# Designing an antibody Fv against a bacterial SCP orthologue domain-containing protein

The target is a bacterial SCP orthologue domain-containing protein from Actinomycetaceae.

Target sequence: MPGTIESHQAMPLLARAAAGETLEADQARTAARFALRELAQRHPGRSVEVRVPFAGAVQILPGPSHRRGTPPNVVEMAIGVFVDLCVGRSTWDEAVAAGEVSASGVRASLSGLVPLYGDAILARWR

Starting Fv, with the heavy and light chains each numbered sequentially: VH: EVQLQQSGAEIVRSGASVKLSCAASGFIYGFELMHWVKQRPEQGLEWIGWIYTSIGLVAYAPKFQGKATMTADTSSNTAYLQLSRLTSEDTAVYFCNGDYVKSRDEYGNYWGQGTTLTVSS VL: DVLMTQTPLSLPVSLGDQASISCRSSQSALYRRGHSFFEWYLQKPGQSPKLLIYKASKRSSGVPDRFSGSGSGTDFTLKISRVEAEDLGVYYCFQPSEFTDTFGGGTKLEIK

Predicted starting complex, target first:
Amino acid sequence: MPGTIESHQAMPLLARAAAGETLEADQARTAARFALRELAQRHPGRSVEVRVPFAGAVQILPGPSHRRGTPPNVVEMAIGVFVDLCVGRSTWDEAVAAGEVSASGVRASLSGLVPLYGDAILARWR
Amino acid sequence: EVQLQQSGAEIVRSGASVKLSCAASGFIYGFELMHWVKQRPEQGLEWIGWIYTSIGLVAYAPKFQGKATMTADTSSNTAYLQLSRLTSEDTAVYFCNGDYVKSRDEYGNYWGQGTTLTVSS
Amino acid sequence: DVLMTQTPLSLPVSLGDQASISCRSSQSALYRRGHSFFEWYLQKPGQSPKLLIYKASKRSSGVPDRFSGSGSGTDFTLKISRVEAEDLGVYYCFQPSEFTDTFGGGTKLEIK
Repeated sequence: MPGTIESHQAMPLLARAAAGETLEADQARTAARFALRELAQRHPGRSVEVRVPFAGAVQILPGPSHRRGTPPNVVEMAIGVFVDLCVGRSTWDEAVAAGEVSASGVRASLSGLVPLYGDAILARWR
Repeated sequence: EVQLQQSGAEIVRSGASVKLSCAASGFIYGFELMHWVKQRPEQGLEWIGWIYTSIGLVAYAPKFQGKATMTADTSSNTAYLQLSRLTSEDTAVYFCNGDYVKSRDEYGNYWGQGTTLTVSS
Repeated sequence: DVLMTQTPLSLPVSLGDQASISCRSSQSALYRRGHSFFEWYLQKPGQSPKLLIYKASKRSSGVPDRFSGSGSGTDFTLKISRVEAEDLGVYYCFQPSEFTDTFGGGTKLEIK
């Protein structure tokens, strides 16, 4: 299965990042692309766009999509910031307070949506 | 309020198959792993397996390989356990148990109410 | 596979006593972040199990501080500092592993 191969590539990288390891650029990009896709799979919709430069972008959450006269809801951050949020090394509030995320729009927030990966799954990829 | 609602009690003939369900409510976006656990009358807990619900990755205890099949439907936030070739050894209460990541420092773990399966001859 | 030995099988107590339950695993529960991935559950009669302790020592939300978990690697202990009536039931340890998870055999905490 393509998803199984991708998880075998990405999950060890996410587990290493969760443990505090700084990933090489191509590894960090691989982990971030996988996590972006999982974020969209868990929260399907088009009301918020999540951008992670060099890894990709996804749209998430049900509700009204951007339309004429309404600014889009956009969240943007670097790969390392996104991976840290996904594996729980930082919280959304910490990343916002540190100025590490760019959020535009009243619903542009990942609060309650990250982390994606807790110790329940990360520990399986020791 | 978070709940895992399991399907109702089943009486099924020996040799048949059954499919049990576990539907999540309240925290649609939160469950990472769903476990299935067997408890025979007046006995301890046996782990059947887990399913990583977003992509369908599974792990089974060796005793249940070939007996149990776990699936999930993320659009309905429902996990399923199918048991095949039922025997009296399969008569038990079956629980679903969901692992939930609330935050970096908070781990949620929720159990369904259990489904009683009775296998008749 | 992982062999989990949980002792004692039965633990009679008086209310207010301290109680101690042990699990020994054939496989280390340590993982990359330096914590042991090890859990304790309580099942009261006629109820579903409830998580008490995760990561060997962290209390789940709503669990009173009289419950404490300790240990690392292969040896783990659950302690109850002052047993109350609501604590009676069967306690199970649980060890997630790479691809096989294991419950202990259970310890029935009951009144003398």

All structures and binding effects described here are computed predictions, not experimental findings.

## Heavy CDR-H1 and CDR-H2

The first round changes heavy Gly30 to Ile in CDR-H1, and the design is predicted to bind better. Neither residue makes steady contact with the target, so any benefit is probably indirect, perhaps through a less flexible loop. Heavy Leu33 shifts from target Ala120 to Arg124, and heavy Leu57 gains packing against target Trp125. This design becomes the running best.

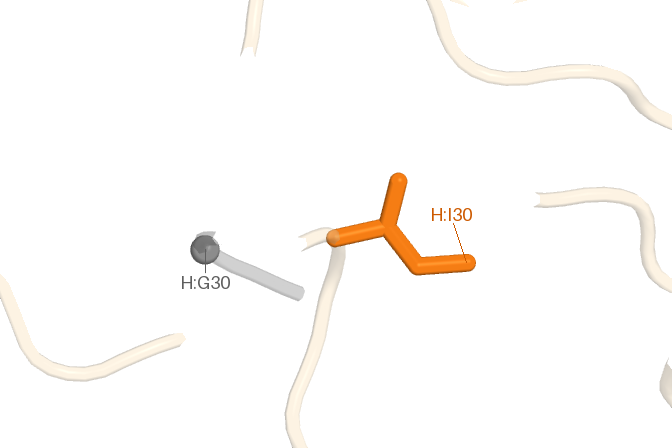
Heavy Gly30 to Ile, with the old side chain gray and the new one orange; target residues, blue in these close-ups, are too distant to appear. Dashes in these pictures mark polar contacts in a single prediction; some don't hold up in repeat predictions, and the text doesn't count them.

Round 2 mutates heavy Ser54 to Arg in CDR-H2, and the modelled interface deteriorates. Serine hydrogen-bonds to target Glu38 and, through its backbone, to Gln41. Arginine loses both bonds and lies against target Arg42, where the like charges probably repel. Ser54 stays.

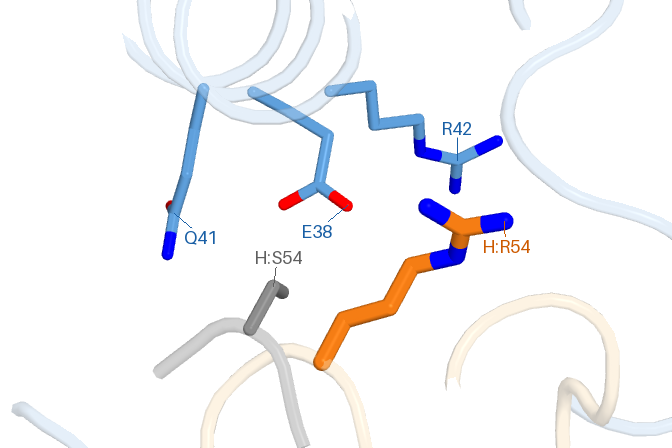
Heavy Ser54 to Arg, with target Glu38, Gln41 and Arg42.

## Light CDR-L1 and heavy CDR-H3

In round 3, light Tyr31 to Arg underperforms in silico. The tyrosine hydrogen-bonds to target Asp119 and rests against Asp119, Ala123 and Arg126. Arginine bonds to the backbone of Ala123 instead, but gives up Asp119 and brings a positive charge close to Arg126, apparently a poor exchange. The mutation is dropped.

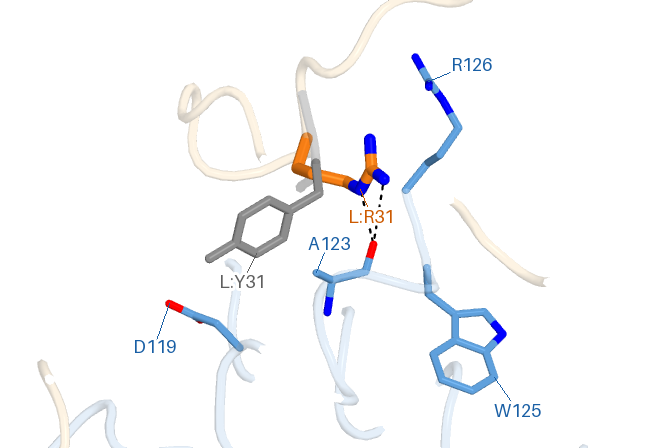
Light Tyr31 to Arg, with target Asp119, Ala123, Trp125 and Arg126.

Round 4 combines light Leu30 to Val with light Tyr31 to Phe, and the predicted effect is negative. Position 30 only grazes target Arg126 with either side chain. Phenylalanine still packs against Ala123 and Arg126 but has no hydroxyl to offer Asp119. Both replacements of Tyr31 lose that hydrogen bond, which suggests it matters, although Val30 may contribute here. Neither mutation is kept.

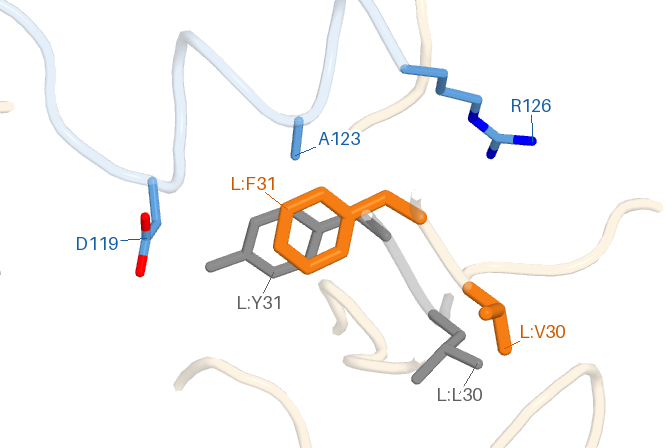
Light Tyr31 to Phe and Leu30 to Val, with target Asp119, Ala123 and Arg126.

With heavy Arg104 to Glu and light Leu30 to Arg, the design of round 5 is predicted to bind worse. In CDR-H3, Arg104 packs against target Gly88 and forms a salt bridge with Glu94. Glutamate cannot pair with another acid and scarcely reaches Gly88, while light Arg30 adds a backbone hydrogen bond to target Arg126. The lost bridge is a plausible cause, but the two effects cannot be separated. The running best is unchanged.

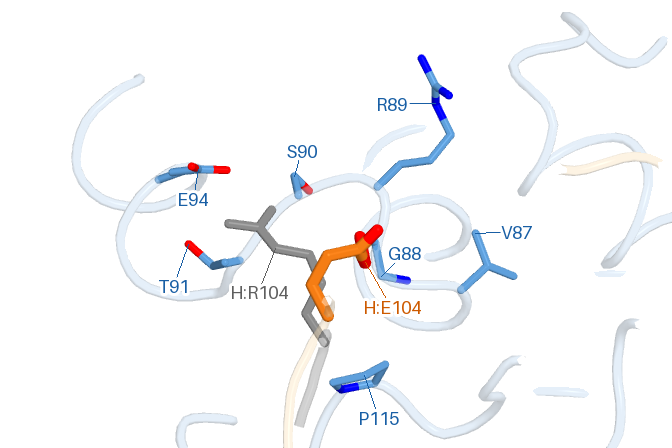
Heavy Arg104 to Glu, with the target's Val87 to Thr91 stretch, Glu94 and Pro115.

## Heavy CDR-H2 and the CDR3 loops

Round 6 changes heavy Ser54 to Thr, and the modelled interface improves. Threonine keeps the hydrogen bond to target Glu38 and, although the backbone bond to Gln41 is no longer seen, packs against both residues. Taken with the arginine result, this suggests a site suited to a small hydroxyl side chain with room for an extra methyl group. Thr54 joins the running best.

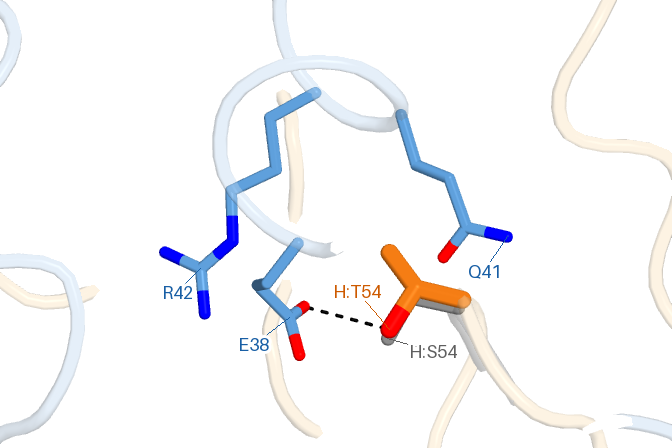
Heavy Ser54 to Thr, with target Glu38, Gln41 and Arg42.

Heavy Ile55 to Ser and light Pro96 to Gln, paired in round 7, underperform in silico. Ile55 brushes the target's N-terminus and Phe34, whereas serine brushes only the N-terminal region. In CDR-L3, Gln96 packs against target Arg124, which proline hardly reaches. However, heavy Leu33, Tyr52 and Val101 lose their packing with target Arg124, Glu38 and Leu116, respectively. These scattered losses may outweigh the gain, and either mutation could cause them. Both are discarded.

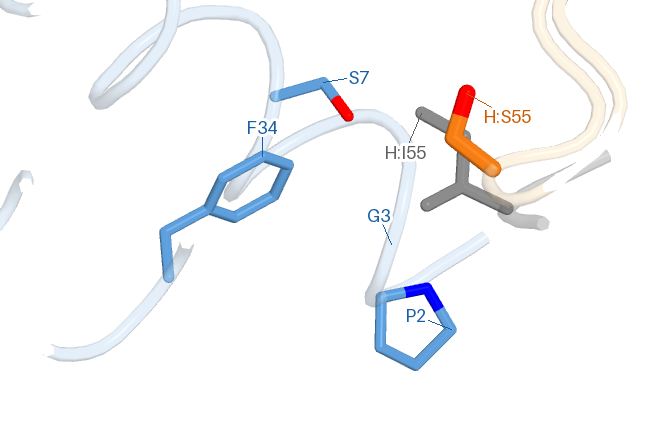
Heavy Ile55 to Ser, with target Pro2, Gly3, Ser7 and Phe34.

Round 8 mutates heavy Val101 to Pro in CDR-H3, and the design is predicted to bind far worse. Valine lies along the target loop of Pro115, Leu116, Tyr117 and Gly118, while proline retains only a faint touch on Gly118. In this design, proline's rigid backbone seems to cost the loop its fit. Valine stays.

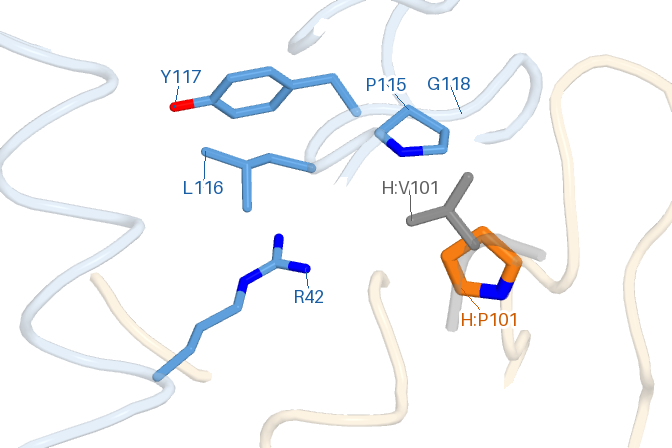
Heavy Val101 to Pro, with target Arg42 and Pro115 to Gly118.

For heavy Gly56 to Ser in round 9, the predicted effect is negative. This CDR-H2 glycine just grazes target Met1, and serine makes no steady contact. Farther away, heavy Val101 loses target Leu116 and Tyr117, and heavy Tyr107 loses Ala120, hinting at a shift in how the Fv sits. Serine is not carried forward.

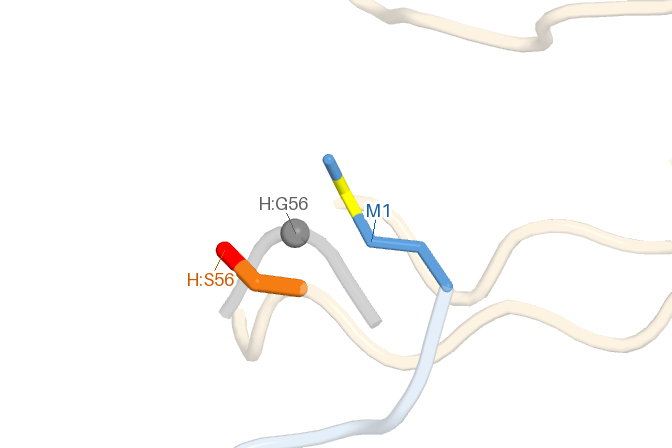
Heavy Gly56 to Ser, with target Met1.

Round 10 pairs heavy Gly56 to Met with heavy Lys102 to Ile, and the modelled interface deteriorates. Neither new side chain holds a target contact, nor did Lys102, and heavy Val101 again loses target Leu116. The results with serine and methionine suggest that position 56 needs a backbone shape easiest for glycine, though Ile102 clouds this comparison. The running best stands.

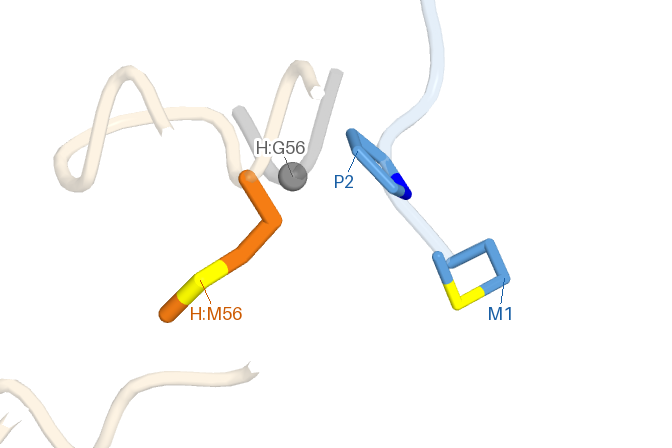
Heavy Gly56 to Met, with target Met1 and Pro2.

## The CDR1 and CDR3 loops of both chains

In round 11, light His35 to Asn leaves predicted binding about the same. Neither side chain at this CDR-L1 position steadily engages the target, and new packing of light Arg32 against target Ala15 and Arg16 brings no evident benefit. His35 is retained.

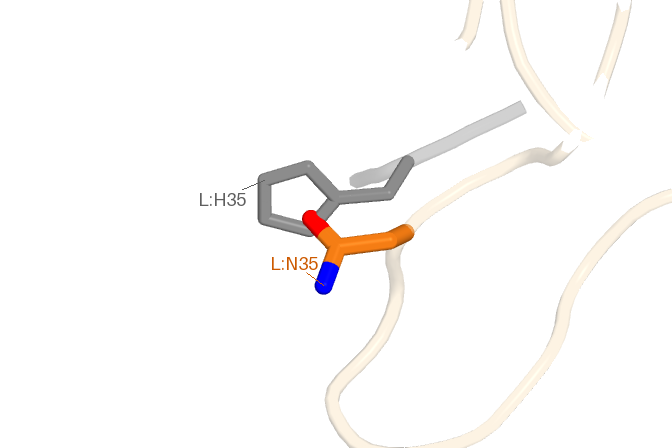
Light His35 to Asn, with no target residue near enough to draw.

Round 12 introduces heavy Asp99 to Thr and light Arg32 to Phe, and the pair outperforms the running best in silico. Asp99 only skims target Ala120, and threonine makes no steady contact. Light Arg32 gives up a salt bridge with target Asp119, but phenylalanine packs against Ala15, Ala18, Asp119, Leu122, Ala123 and Arg126. Neighboring light Leu30 also gains packing with target Ala123 and Arg124. An aromatic ring on this largely nonpolar patch between helices is an attractive explanation, but removing the heavy-chain acid may also help. Both mutations are carried forward.

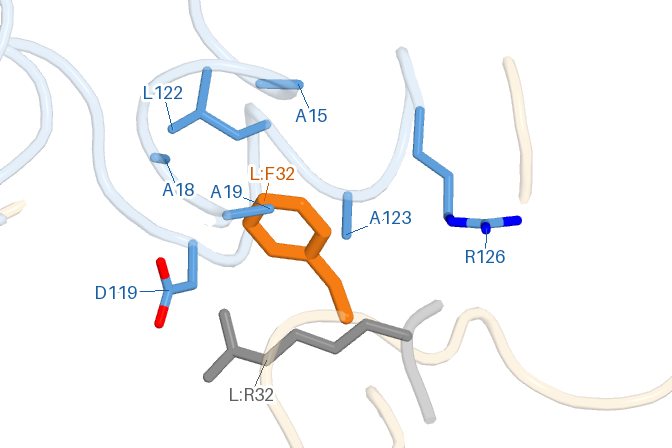
Light Arg32 to Phe, with target Ala15, Ala18, Ala19, Asp119, Leu122, Ala123 and Arg126.

Heavy Ile28 to Thr, in round 13, has an essentially neutral predicted effect. Either residue sits at the rim in CDR-H1, in slight contact with target His43, so polarity here seems to matter little. Ile28 stays.

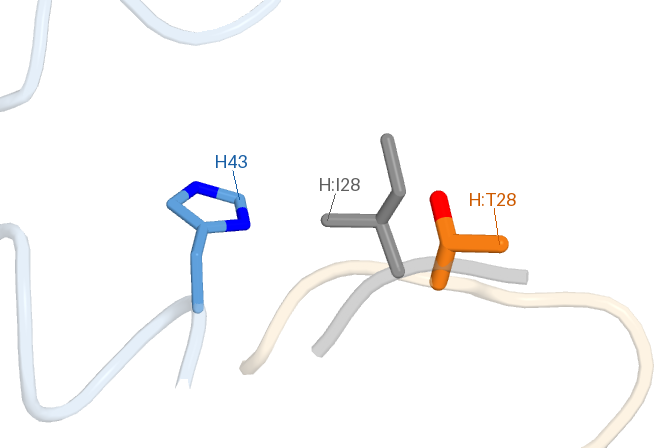
Heavy Ile28 to Thr, with target His43.

Round 14 combines heavy Val101 to Pro with light Glu98 to Lys, and the design is predicted to bind better. Proline covers less of the target loop than valine, but this time holds Leu116 and Tyr117. Light position 98, in CDR-L3, barely meets target Arg124 with either charge. Heavy Arg104 trades its salt bridge with target Glu94 for a hydrogen bond to the Ala18 backbone and packing against Gly88, despite nearing the positive Arg89.

The contacts do not fully explain the contrast with round 8. Proline's effect appears to depend on context, which now includes heavy Thr99, light Phe32 and light Lys98. Both mutations are kept, and neither can be credited alone.

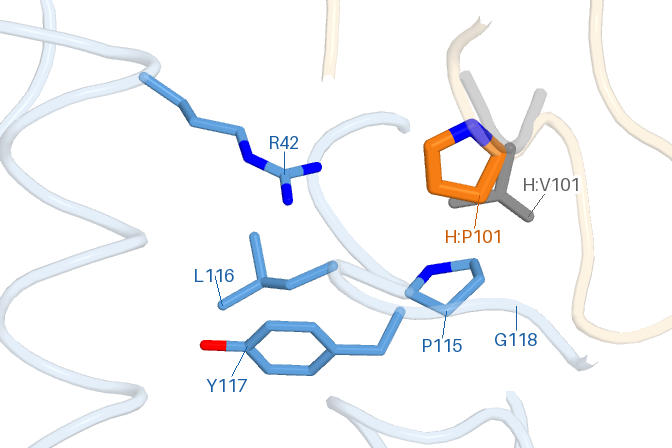
Heavy Val101 to Pro, with target Arg42, Pro115, Leu116, Tyr117 and Gly118.

## What the target wants from a binder

The best design overall comes from round 14. It carries heavy Ile30, Thr54, Thr99 and Pro101 with light Phe32 and Lys98, and is predicted to bind far better than the starting Fv, with a confidently modelled interface.

Final sequence: VH: EVQLQQSGAEIVRSGASVKLSCAASGFIYIFELMHWVKQRPEQGLEWIGWIYTTIGLVAYAPKFQGKATMTADTSSNTAYLQLSRLTSEDTAVYFCNGTYPKSRDEYGNYWGQGTTLTVSS VL: DVLMTQTPLSLPVSLGDQASISCRSSQSALYFRGHSFFEWYLQKPGQSPKLLIYKASKRSSGVPDRFSGSGSGTDFTLKISRVEAEDLGVYYCFQPSKFTDTFGGGTKLEIK

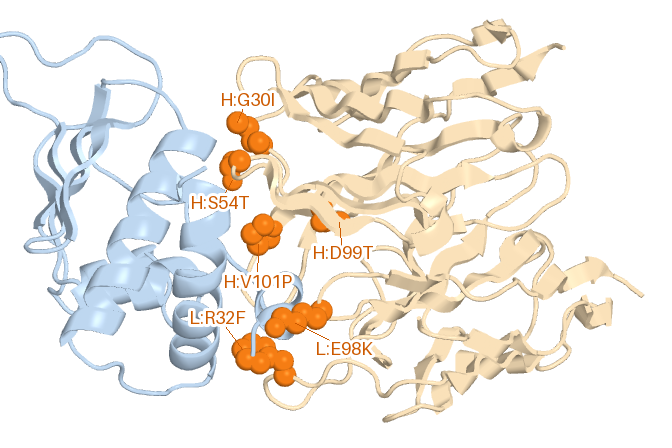
The final complex, with the target pale blue, the binder pale orange and side chains that differ from the start as orange spheres.

The predictions favor an interface centered on the target's C-terminal helix, combining nonpolar packing with complementary charges. Light Phe32 covers the patch around target Ala15, Ala18 and Leu122, and light Phe37 lies against Ala120 and Ala123. Heavy Leu33 and Tyr52 pack on target Ile121, heavy Trp50 on Arg124, and heavy Leu57 on Trp125. Target Asp119 pairs with light Arg33 and Lys55, and target Arg124 with light Asp101.

At target Glu38 and Gln41, the predictions favor a small hydroxyl side chain at heavy 54, with threonine the best of those tried. Nearby, target Arg42 pairs with heavy Glu32 and, in the final model, packs against heavy Ile30. Heavy 101 should keep nonpolar contact with target Leu116 and Tyr117.

The predictions disfavor arginine at heavy 54 or light 31, where it meets target arginines. They also argue for keeping light Tyr31, heavy Gly56 and, less certainly, heavy Arg104. Proline at heavy 101 is favored only in the company of the other final mutations, so it needs reassessing in any new background.